The target is a bacterial phosphoesterase.

Target sequence: MKIAVISDTHMGTPSEWLDQVYTTWLAPADILVHCGDITSPATWSYFMQHDNFFCVRGNCDWDPQLVDQLSPMISTQIGDLTLGVTHGWGPRSHVAYTVAEAFGPGYDLVCYGHTHRRDWSRLGGVQLVNPGSLGESHSLAIVTVAEDGDMDCEFIDAG

Starting minibinder: QQQGRDLDRINSDAVAFILKFNMDEFEEMIEKHKGEKKAKKARKKYDKLKKRFDKELPEGKKLPPREMFAFFQKYYAELAKIANIMLQ

Predicted starting complex, target first:
Amino acid sequence: MKIAVISDTHMGTPSEWLDQVYTTWLAPADILVHCGDITSPATWSYFMQHDNFFCVRGNCDWDPQLVDQLSPMISTQIGDLTLGVTHGWGPRSHVAYTVAEAFGPGYDLVCYGHTHRRDWSRLGGVQLVNPGSLGESHSLAIVTVAEDGDMDCEFIDAG
Amino acid sequence: QQQGRDLDRINSDAVAFILKFNMDEFEEMIEKHKGEKKAKKARKKYDKLKKRFDKELPEGKKLPPREMFAFFQKYYAELAKIANIMLQ
Repeated sequence: MKIAVISDTHMGTPSEWLDQVYTTWLAPADILVHCGDITSPATWSYFMQHDNFFCVRGNCDWDPQLVDQLSPMISTQIGDLTLGVTHGWGPRSHVAYTVAEAFGPGYDLVCYGHTHRRDWSRLGGVQLVNPGSLGESHSLAIVTVAEDGDMDCEFIDAG
Repeated sequence: QQQGRDLDRINSDAVAFILKFNMDEFEEMIEKHKGEKKAKKARKKYDKLKKRFDKELPEGKKLPPREMFAFFQKYYAELAKIANIMLQ
């Protein structure tokens, strides 16, 4: 199973570049996760074309349509995988810690953003992924989950 | 339609902290634009909302996950209305 993880898009409208990113890395993934700060309803609508799209509200998501549709946290079960998603909050140096604490060891994978910094680490028995900023750094993550539950993360520089 | 499907598994304390953090960030944004007409209007509405928030979710009060999620959605929707005053 492949999970594409993106965050902090900060885009007003979908672009030709975003379409290339989607086609190359996001569309082929079984699951698409956006960890918040999508900022634009147009960009949100664009990613809704993915059959298994999960998106949380970030601290910059104030548009009324996004407020109405997005949750601050997601907890979901995908086969044997317990997946958590949140944007993150607080000082950059503590966000990973705060997120790991909020979900706890009952979660196999927790996706977060906010810091604009890549992370693939285990804290408090939780595997964390932060893809970095799609908009700022053109960064995304692909998490591969094996049948035995073993996970690997590849960070992509999308050009 | 599929987001937040397992509401009973959501950590209600974390949801409350996220709401408080977002309110604090929004207050900072209002203060940063102090003196502007839109910021003055937003400040009045924010102070009223904050007073109600503190009364309904005082320190130490806990809500079950579904109730906390509903509480979050209610207050965040009100906060977003105030934010749009600042954006227009």

Every structure and binding outcome described here is a computed prediction, not a measurement.

## Mutant 1: position 72

Swapping the binder's Phe72 to Gln is predicted to be highly damaging. In the starting design, this helix 3 ring rests against the target's Pro72, a favorable pairing of nonpolar surfaces. The mutant cannot be placed reliably on the target, so what the glutamine does here is unknown. The starting design remains the current lead.

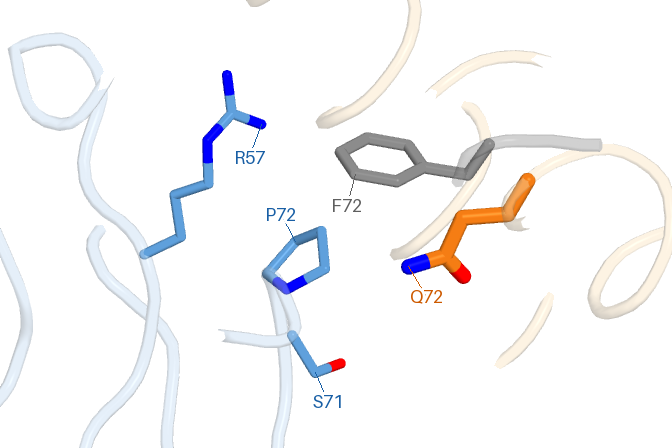
Phe72 to Gln, with the old side chain in gray, the new one in orange, and the target's Arg57, Ser71 and Pro72 in blue. The close-ups each come from a single predicted structure, whose polar contacts are dashed; some don't hold up in repeat predictions, and the text doesn't count them.

## Mutant 2: positions 5 and 77

With Arg5 to Asn and Ala77 to Arg, the design is predicted to bind far better. In the binder's N-terminal loop, Arg5 only grazes the target's Ser75, whereas Asn5 hydrogen-bonds to the target backbone at Met73 and Ser75 and lies against Ile74. On helix 3, Ala77 hardly reaches the target's Val67, while Arg77 leans on it and forms a salt bridge with neighboring Asp68. Either set of contacts could explain the gain, and both swaps enter the current lead.

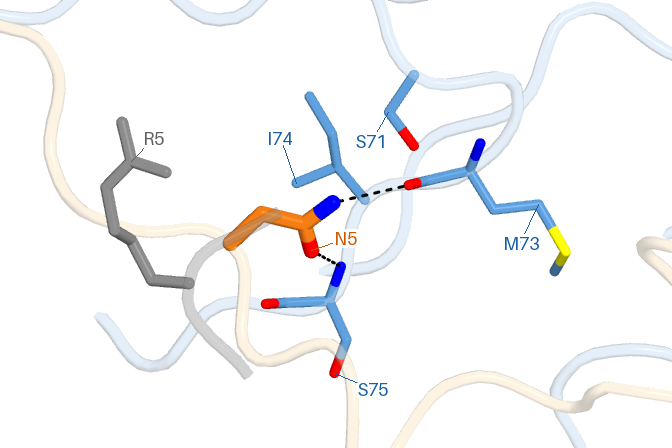
Arg5 to Asn beside the target's Met73, Ile74 and Ser75.

## Mutant 3: positions 21 and 76

Combining Phe21 to Ser with Tyr76 to Trp is expected to give a much weaker binder. In the current lead, Phe21 on helix 1 covers the target's Trp89 and Gly90. Tyr76 on helix 3 nestles among the target's Arg57, Trp62 and Val67 and hydrogen-bonds to the backbone of Gly58 and Asp61. With both aromatic residues altered, no dependable complex emerges, and neither swap can be blamed alone. The pair is dropped.

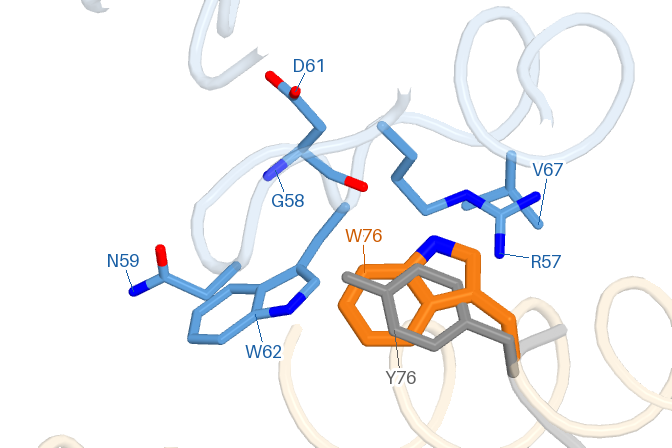
Tyr76 to Trp, laid onto the earlier design's pose, near the target's Arg57, Asp61, Trp62 and Val67.

## Mutant 4: positions 6 and 83

Asp6 to Glu together with Ala83 to Ile is predicted to bind far worse. The binder's loop keeps its backbone hydrogen bond from position 6 to the target's Ser75, and Glu6 adds further contact there. On helix 3, Ile83 meets the target's Trp62 as alanine did. Elsewhere, the binder's Ala14 loses the target's Met73, and its Phe26 loses Trp62. The branched isoleucine may disturb nearby packing, but the contacts do not clearly explain so large a drop. Neither swap is kept.

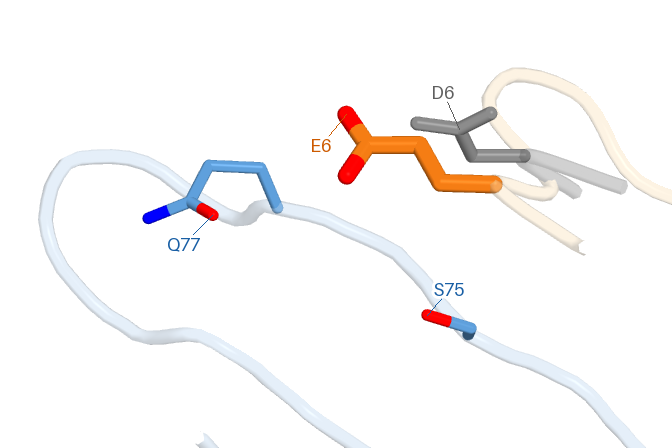
Asp6 to Glu next to the target's Ser75 and Gln77.

## Mutant 5: position 11

The single swap Asn11 to Leu is predicted to be severely damaging. Asn11, in the loop before helix 1, hydrogen-bonds to the backbone of the target's Ala102. Leucine is similar in size, but its side chain cannot make that bond. The mutant has no trustworthy bound structure, which suggests that this polar contact helps seat the loop. Asn11 stays.

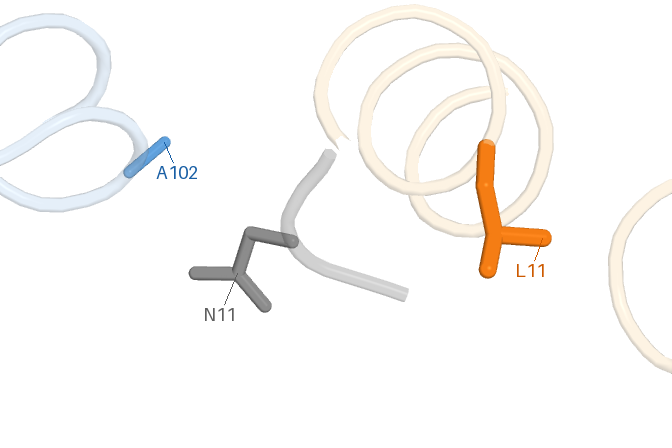
Asn11 to Leu, laid onto the earlier design's pose, beside the target's Ala102.

## Mutant 6: positions 5 and 80

A mutant carrying Asn5 to His and Ala80 to Val is expected to be a far weaker binder. His5 preserves asparagine's contacts with the target's Met73, Ile74 and Ser75. On helix 3, Val80 still touches the target's Trp62 and also reaches Val67. However, the binder's Val15 and Phe26 come away from the target's Met73 and Trp62, respectively. Extra bulk at position 80 may lift helix 1, though the pair does not isolate this effect. The current lead is unchanged.

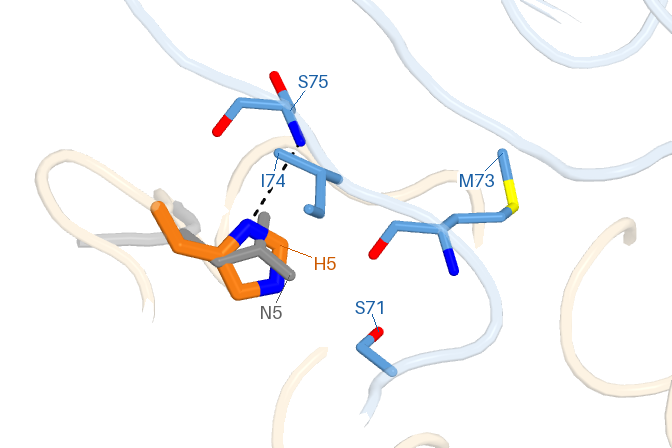
Asn5 to His along the target's Met73, Ile74 and Ser75.

## Mutant 7: positions 6 and 80

Asp6 to Ser with Ala80 to Phe is predicted to bind much worse. Asp6 holds the target's Ser75 through its backbone, which serine could in principle also do. Ala80 lies against the target's Trp62, where a phenyl ring may not fit. Crowding would agree with the valine result, but it remains an inference because the mutant finds no convincing placement. Both swaps are discarded.

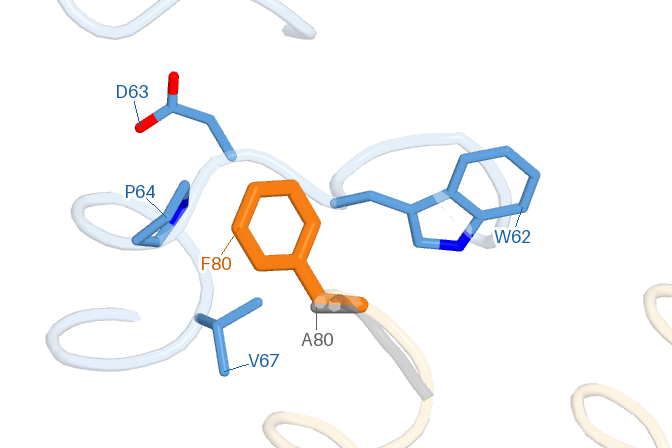
Ala80 to Phe, laid onto the earlier design's pose, by the target's Trp62, Pro64 and Val67.

## Mutant 8: positions 25 and 87

Glu25 to Leu and Leu87 to Phe are predicted to be tolerated, with little change in binding. On helix 1, Leu25 settles against the target's Asn59, which Glu25 only brushes. The binder's Asn22 also meets that residue, and its Phe21 reaches the target's His114. Position 87, at the end of helix 3, has no lasting target contact either way. The added packing brings no evident benefit, so the current lead stands.

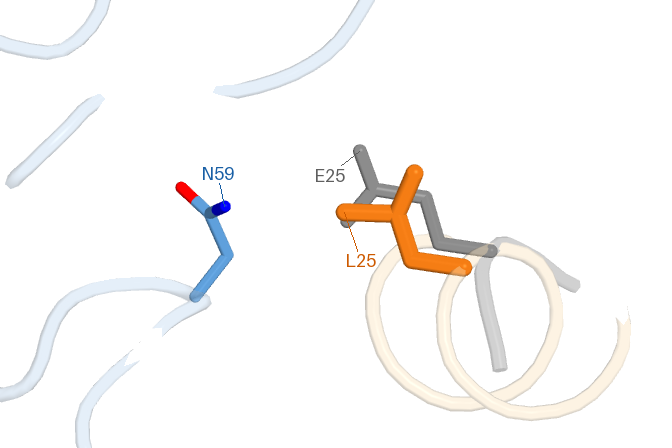
Glu25 to Leu beside the target's Asn59.

## Mutant 9: positions 21 and 76

Pairing Phe21 to Ser with Tyr76 to His is predicted to leave binding about the same. Ser21 gives up most of the contact with the target's Trp89 and Gly90. His76 stays against the target's Arg57 and Trp62 and hydrogen-bonds to the arginine, while the binder's Gln73 gains a bond to the target backbone at Asp68. These bonds may offset the lost packing. The swaps are not adopted, but they show that serine at 21 need not cause the drop seen in mutant 3.

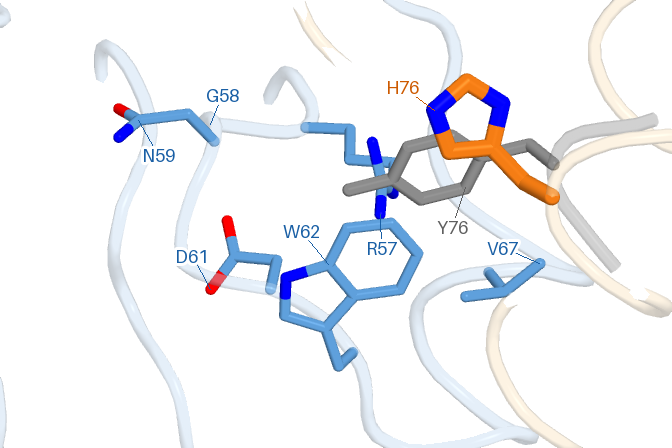
Tyr76 to His among the target's Arg57, Asp61, Trp62 and Val67.

## Mutant 10: position 76

On its own, Tyr76 to Asn is predicted to be tolerated, with no clear gain or loss. Asparagine trades the ring's packing and hydrogen bonds for a bond to the target's Arg57, and the binder's Glu25 gains one to the target's Asn59. An aromatic ring thus appears dispensable here when polar contacts compensate. The current lead keeps Tyr76.

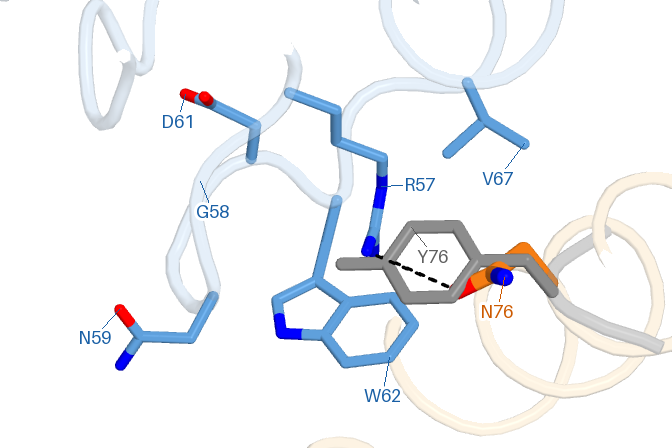
Tyr76 to Asn near the target's Arg57, Asn59 and Trp62.

## Mutant 11: positions 2 and 87

With Gln2 to Ile and Leu87 to Gly, predicted binding is essentially unchanged. Near the binder's N-terminus, Gln2 touches the target's Phe53 and bonds to its backbone. Ile2 instead sits in a largely hydrophobic patch formed by the target's Ile31, Asn52, Phe54 and Ile78, while its neighbors add backbone hydrogen bonds. The binder's Ala14 loses the target's Trp89, and position 87 still makes no stable contact. More contacts do not guarantee a better prediction, and neither swap is retained.

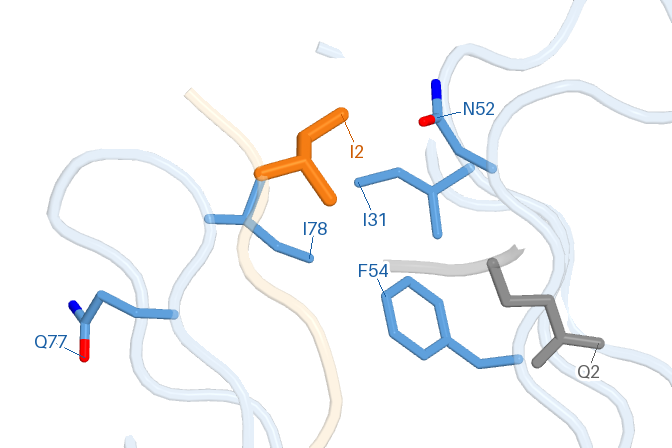
Gln2 to Ile, with the old binder laid onto the new pose, near the target's Ile31, Asn52, Phe54 and Ile78.

## Mutant 12: position 17

Swapping Phe17 to Glu is predicted to be advantageous. The phenylalanine on helix 1 only skims the target's Trp89, whereas glutamate lies against it and forms a hydrogen bond. Tryptophan is mostly nonpolar, but its ring NH can donate to a carboxylate, which probably explains the preference. The binder's Glu25 also gains a hydrogen bond to the target's Asn59. Glu17 joins the current lead.

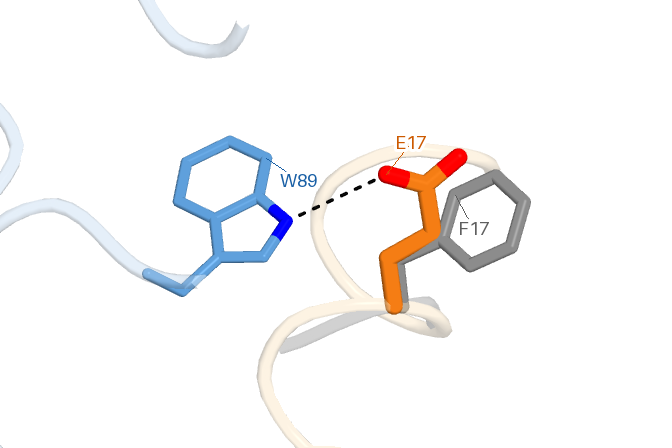
Phe17 to Glu beside the target's Trp89.

## Mutant 13: positions 4 and 76

Gly4 to His plus Tyr76 to Trp is expected to bind about as well as the current lead. Position 4 bonds to the target's Thr76 through the loop backbone, and histidine preserves this. Trp76 reproduces tyrosine's packing with the target's Arg57, Trp62 and Val67, along with its bond to the Asp61 backbone. Tryptophan therefore can fit, suggesting that mutant 3 suffered from its particular combination or background. Neither swap is carried forward.

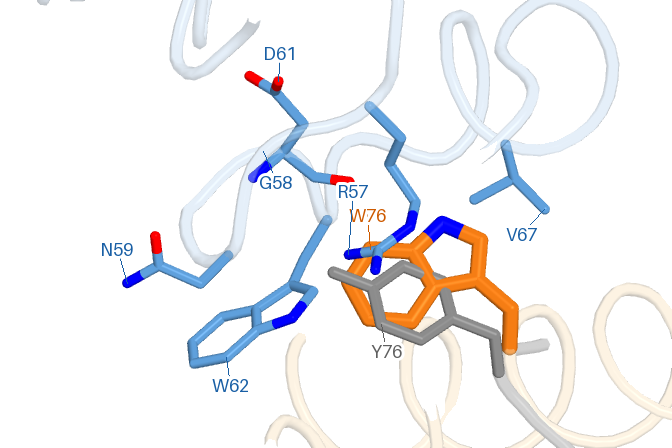
Tyr76 to Trp among the target's Arg57, Asp61, Trp62 and Val67.

## Mutant 14: positions 26 and 72

Phe26 to Val combined with Phe72 to Gln is expected to make a stronger binder. On helix 1, the smaller Val26 still reaches the target's Trp62. Phe72 lies against the target's Arg57 and Pro72, and Gln72 keeps the proline contact while hydrogen-bonding to the arginine. The binder's Asn84 also gains a bond to the target backbone at Trp62.

The same glutamine is predicted to be highly damaging in mutant 1, so its effect seems to depend on Val26, the swaps adopted earlier, or both. This mutant becomes the current lead.

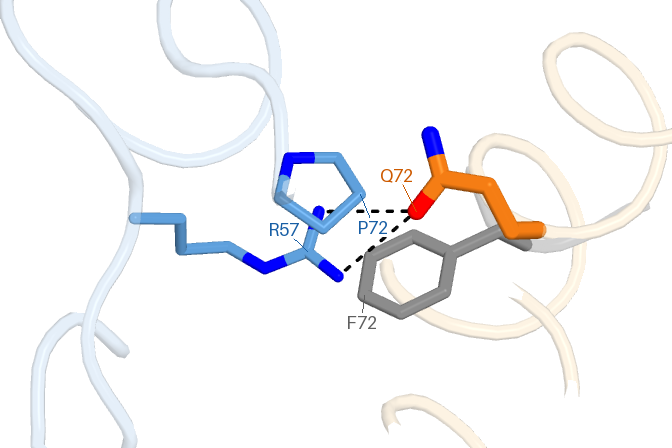
Phe72 to Gln next to the target's Arg57 and Pro72.

## Mutant 15: positions 11 and 25

Asn11 to Met and Glu25 to His are together predicted to be very damaging. Met11 contacts the target's Met73 and Phe103 but forfeits the bond to the Ala102 backbone. His25 loses glutamate's bond to the target's Asn59 and scarcely meets it. The binder shifts, and its Gly4 and Asn5 lose part of their hold on the target. As with leucine at 11, a nonpolar side chain seems a poor replacement for asparagine, although His25 may share the blame. The current lead stays.

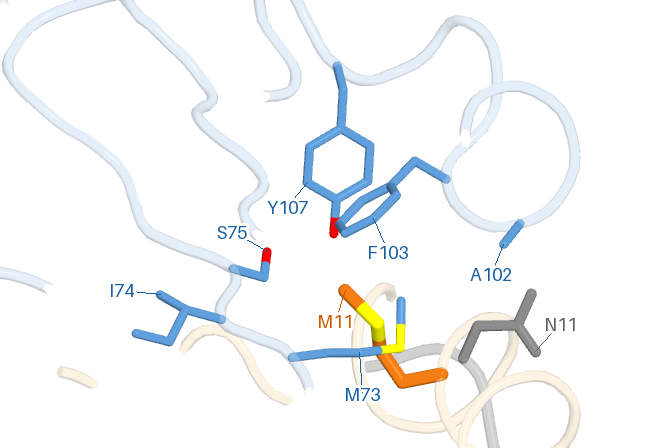
Asn11 to Met near the target's Met73, Ala102 and Phe103.

## Mutant 16: positions 14 and 84

The mutant with Ala14 to Met and Asn84 to Tyr is predicted to bind worse. On helix 1, Met14 keeps alanine's contacts with the target's Met73 and Trp89 and extends to Thr86, Ala102 and Phe103, but the binder's Ile18 loses the target's Met73. On helix 3, Tyr84 rests on the target's Pro64 instead of bonding to the Trp62 backbone. Either displaced packing or the missing bond could be responsible, and both swaps are left behind.

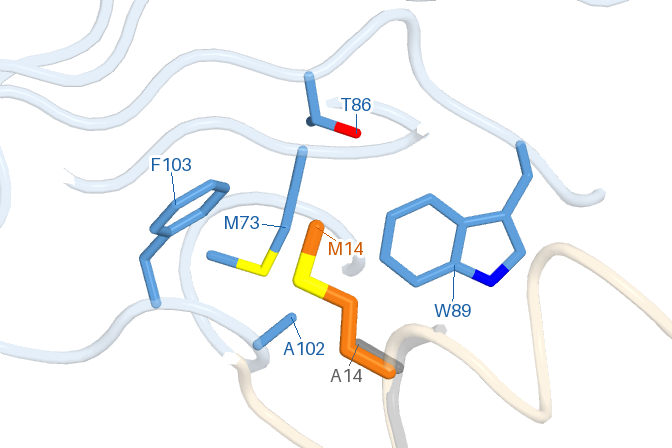
Ala14 to Met among the target's Met73, Thr86, Trp89, Ala102 and Phe103.

## Mutant 17: positions 10 and 76

Ile10 to Ala with Tyr76 to Leu is expected to yield a weaker binder. In the loop, Ile10 spans the target's Met73, Ile74 and Ser75, while alanine merely brushes the target's Ala102. Leu76 retains tyrosine's packing partners but cannot bond to the target backbone at Asp61. The binder's Gly4 and Gln72 also lose their bonds to the target's Thr76 and Arg57, respectively. Both swaps may contribute, and neither is kept.

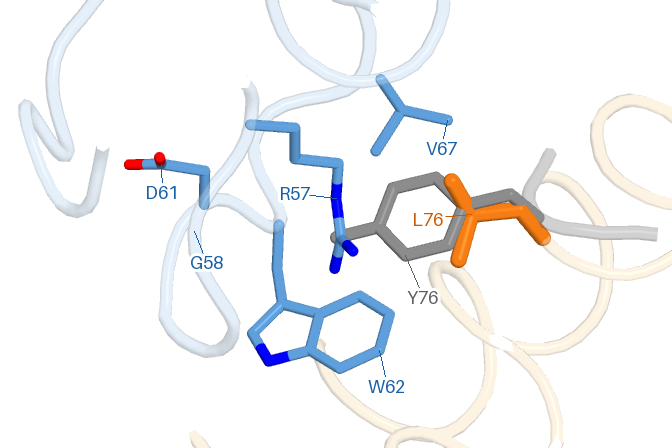
Tyr76 to Leu near the target's Arg57, Asp61, Trp62 and Val67.

## The resulting design

The best design overall is mutant 14, which is predicted to bind far better than the start. It carries Arg5 to Asn, Phe17 to Glu, Phe26 to Val, Phe72 to Gln and Ala77 to Arg.

Final sequence: QQQGNDLDRINSDAVAEILKFNMDEVEEMIEKHKGEKKAKKARKKYDKLKKRFDKELPEGKKLPPREMFAFQQKYYRELAKIANIMLQ

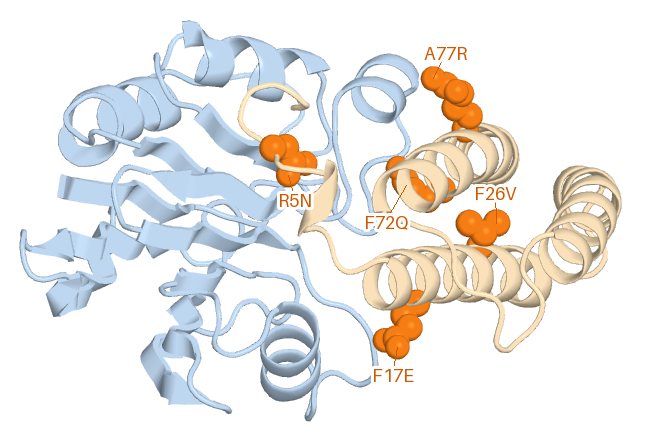
The whole final complex, with the target in pale blue, the binder in pale orange, and side chains that differ from the start as orange spheres.

## What this target wants

In the binder's loop, the predictions favor hydrogen bonds along the target's Met73 to Thr76, made by Asn5 and the backbone at positions 4 and 6. They also favor a substantial hydrophobic side chain at 10 and asparagine at 11 to bond to the target's Ala102.

On helix 1, the favored design places nonpolar Ala14, Val15 and Ile18 over the target's Pro72, Met73 and Trp89. A hydrogen-bond acceptor suits position 17, where glutamate is the only gain traced to a single swap. Glu25 bonds to the target's Asn59, and Val26 meets the target's Trp62.

On helix 3, the predictions favor Gln72, alongside Val26, to engage the target's Arg57, and a positive charge at 77 opposite the target's Asp68. Small residues at 80 and 83 and a hydrogen-bonding Asn84 suit the surface around the target's Trp62. Position 76 accepts tyrosine, asparagine, histidine or, in some settings, tryptophan, all of which can hydrogen-bond.

The predictions argue against nonpolar replacements for Asn11 and, less certainly because the swaps come in pairs, against enlarging positions 14, 80 and 83 or shrinking position 10. Extra packing alone is no sign of improvement, and a swap judged in one background can behave differently in another.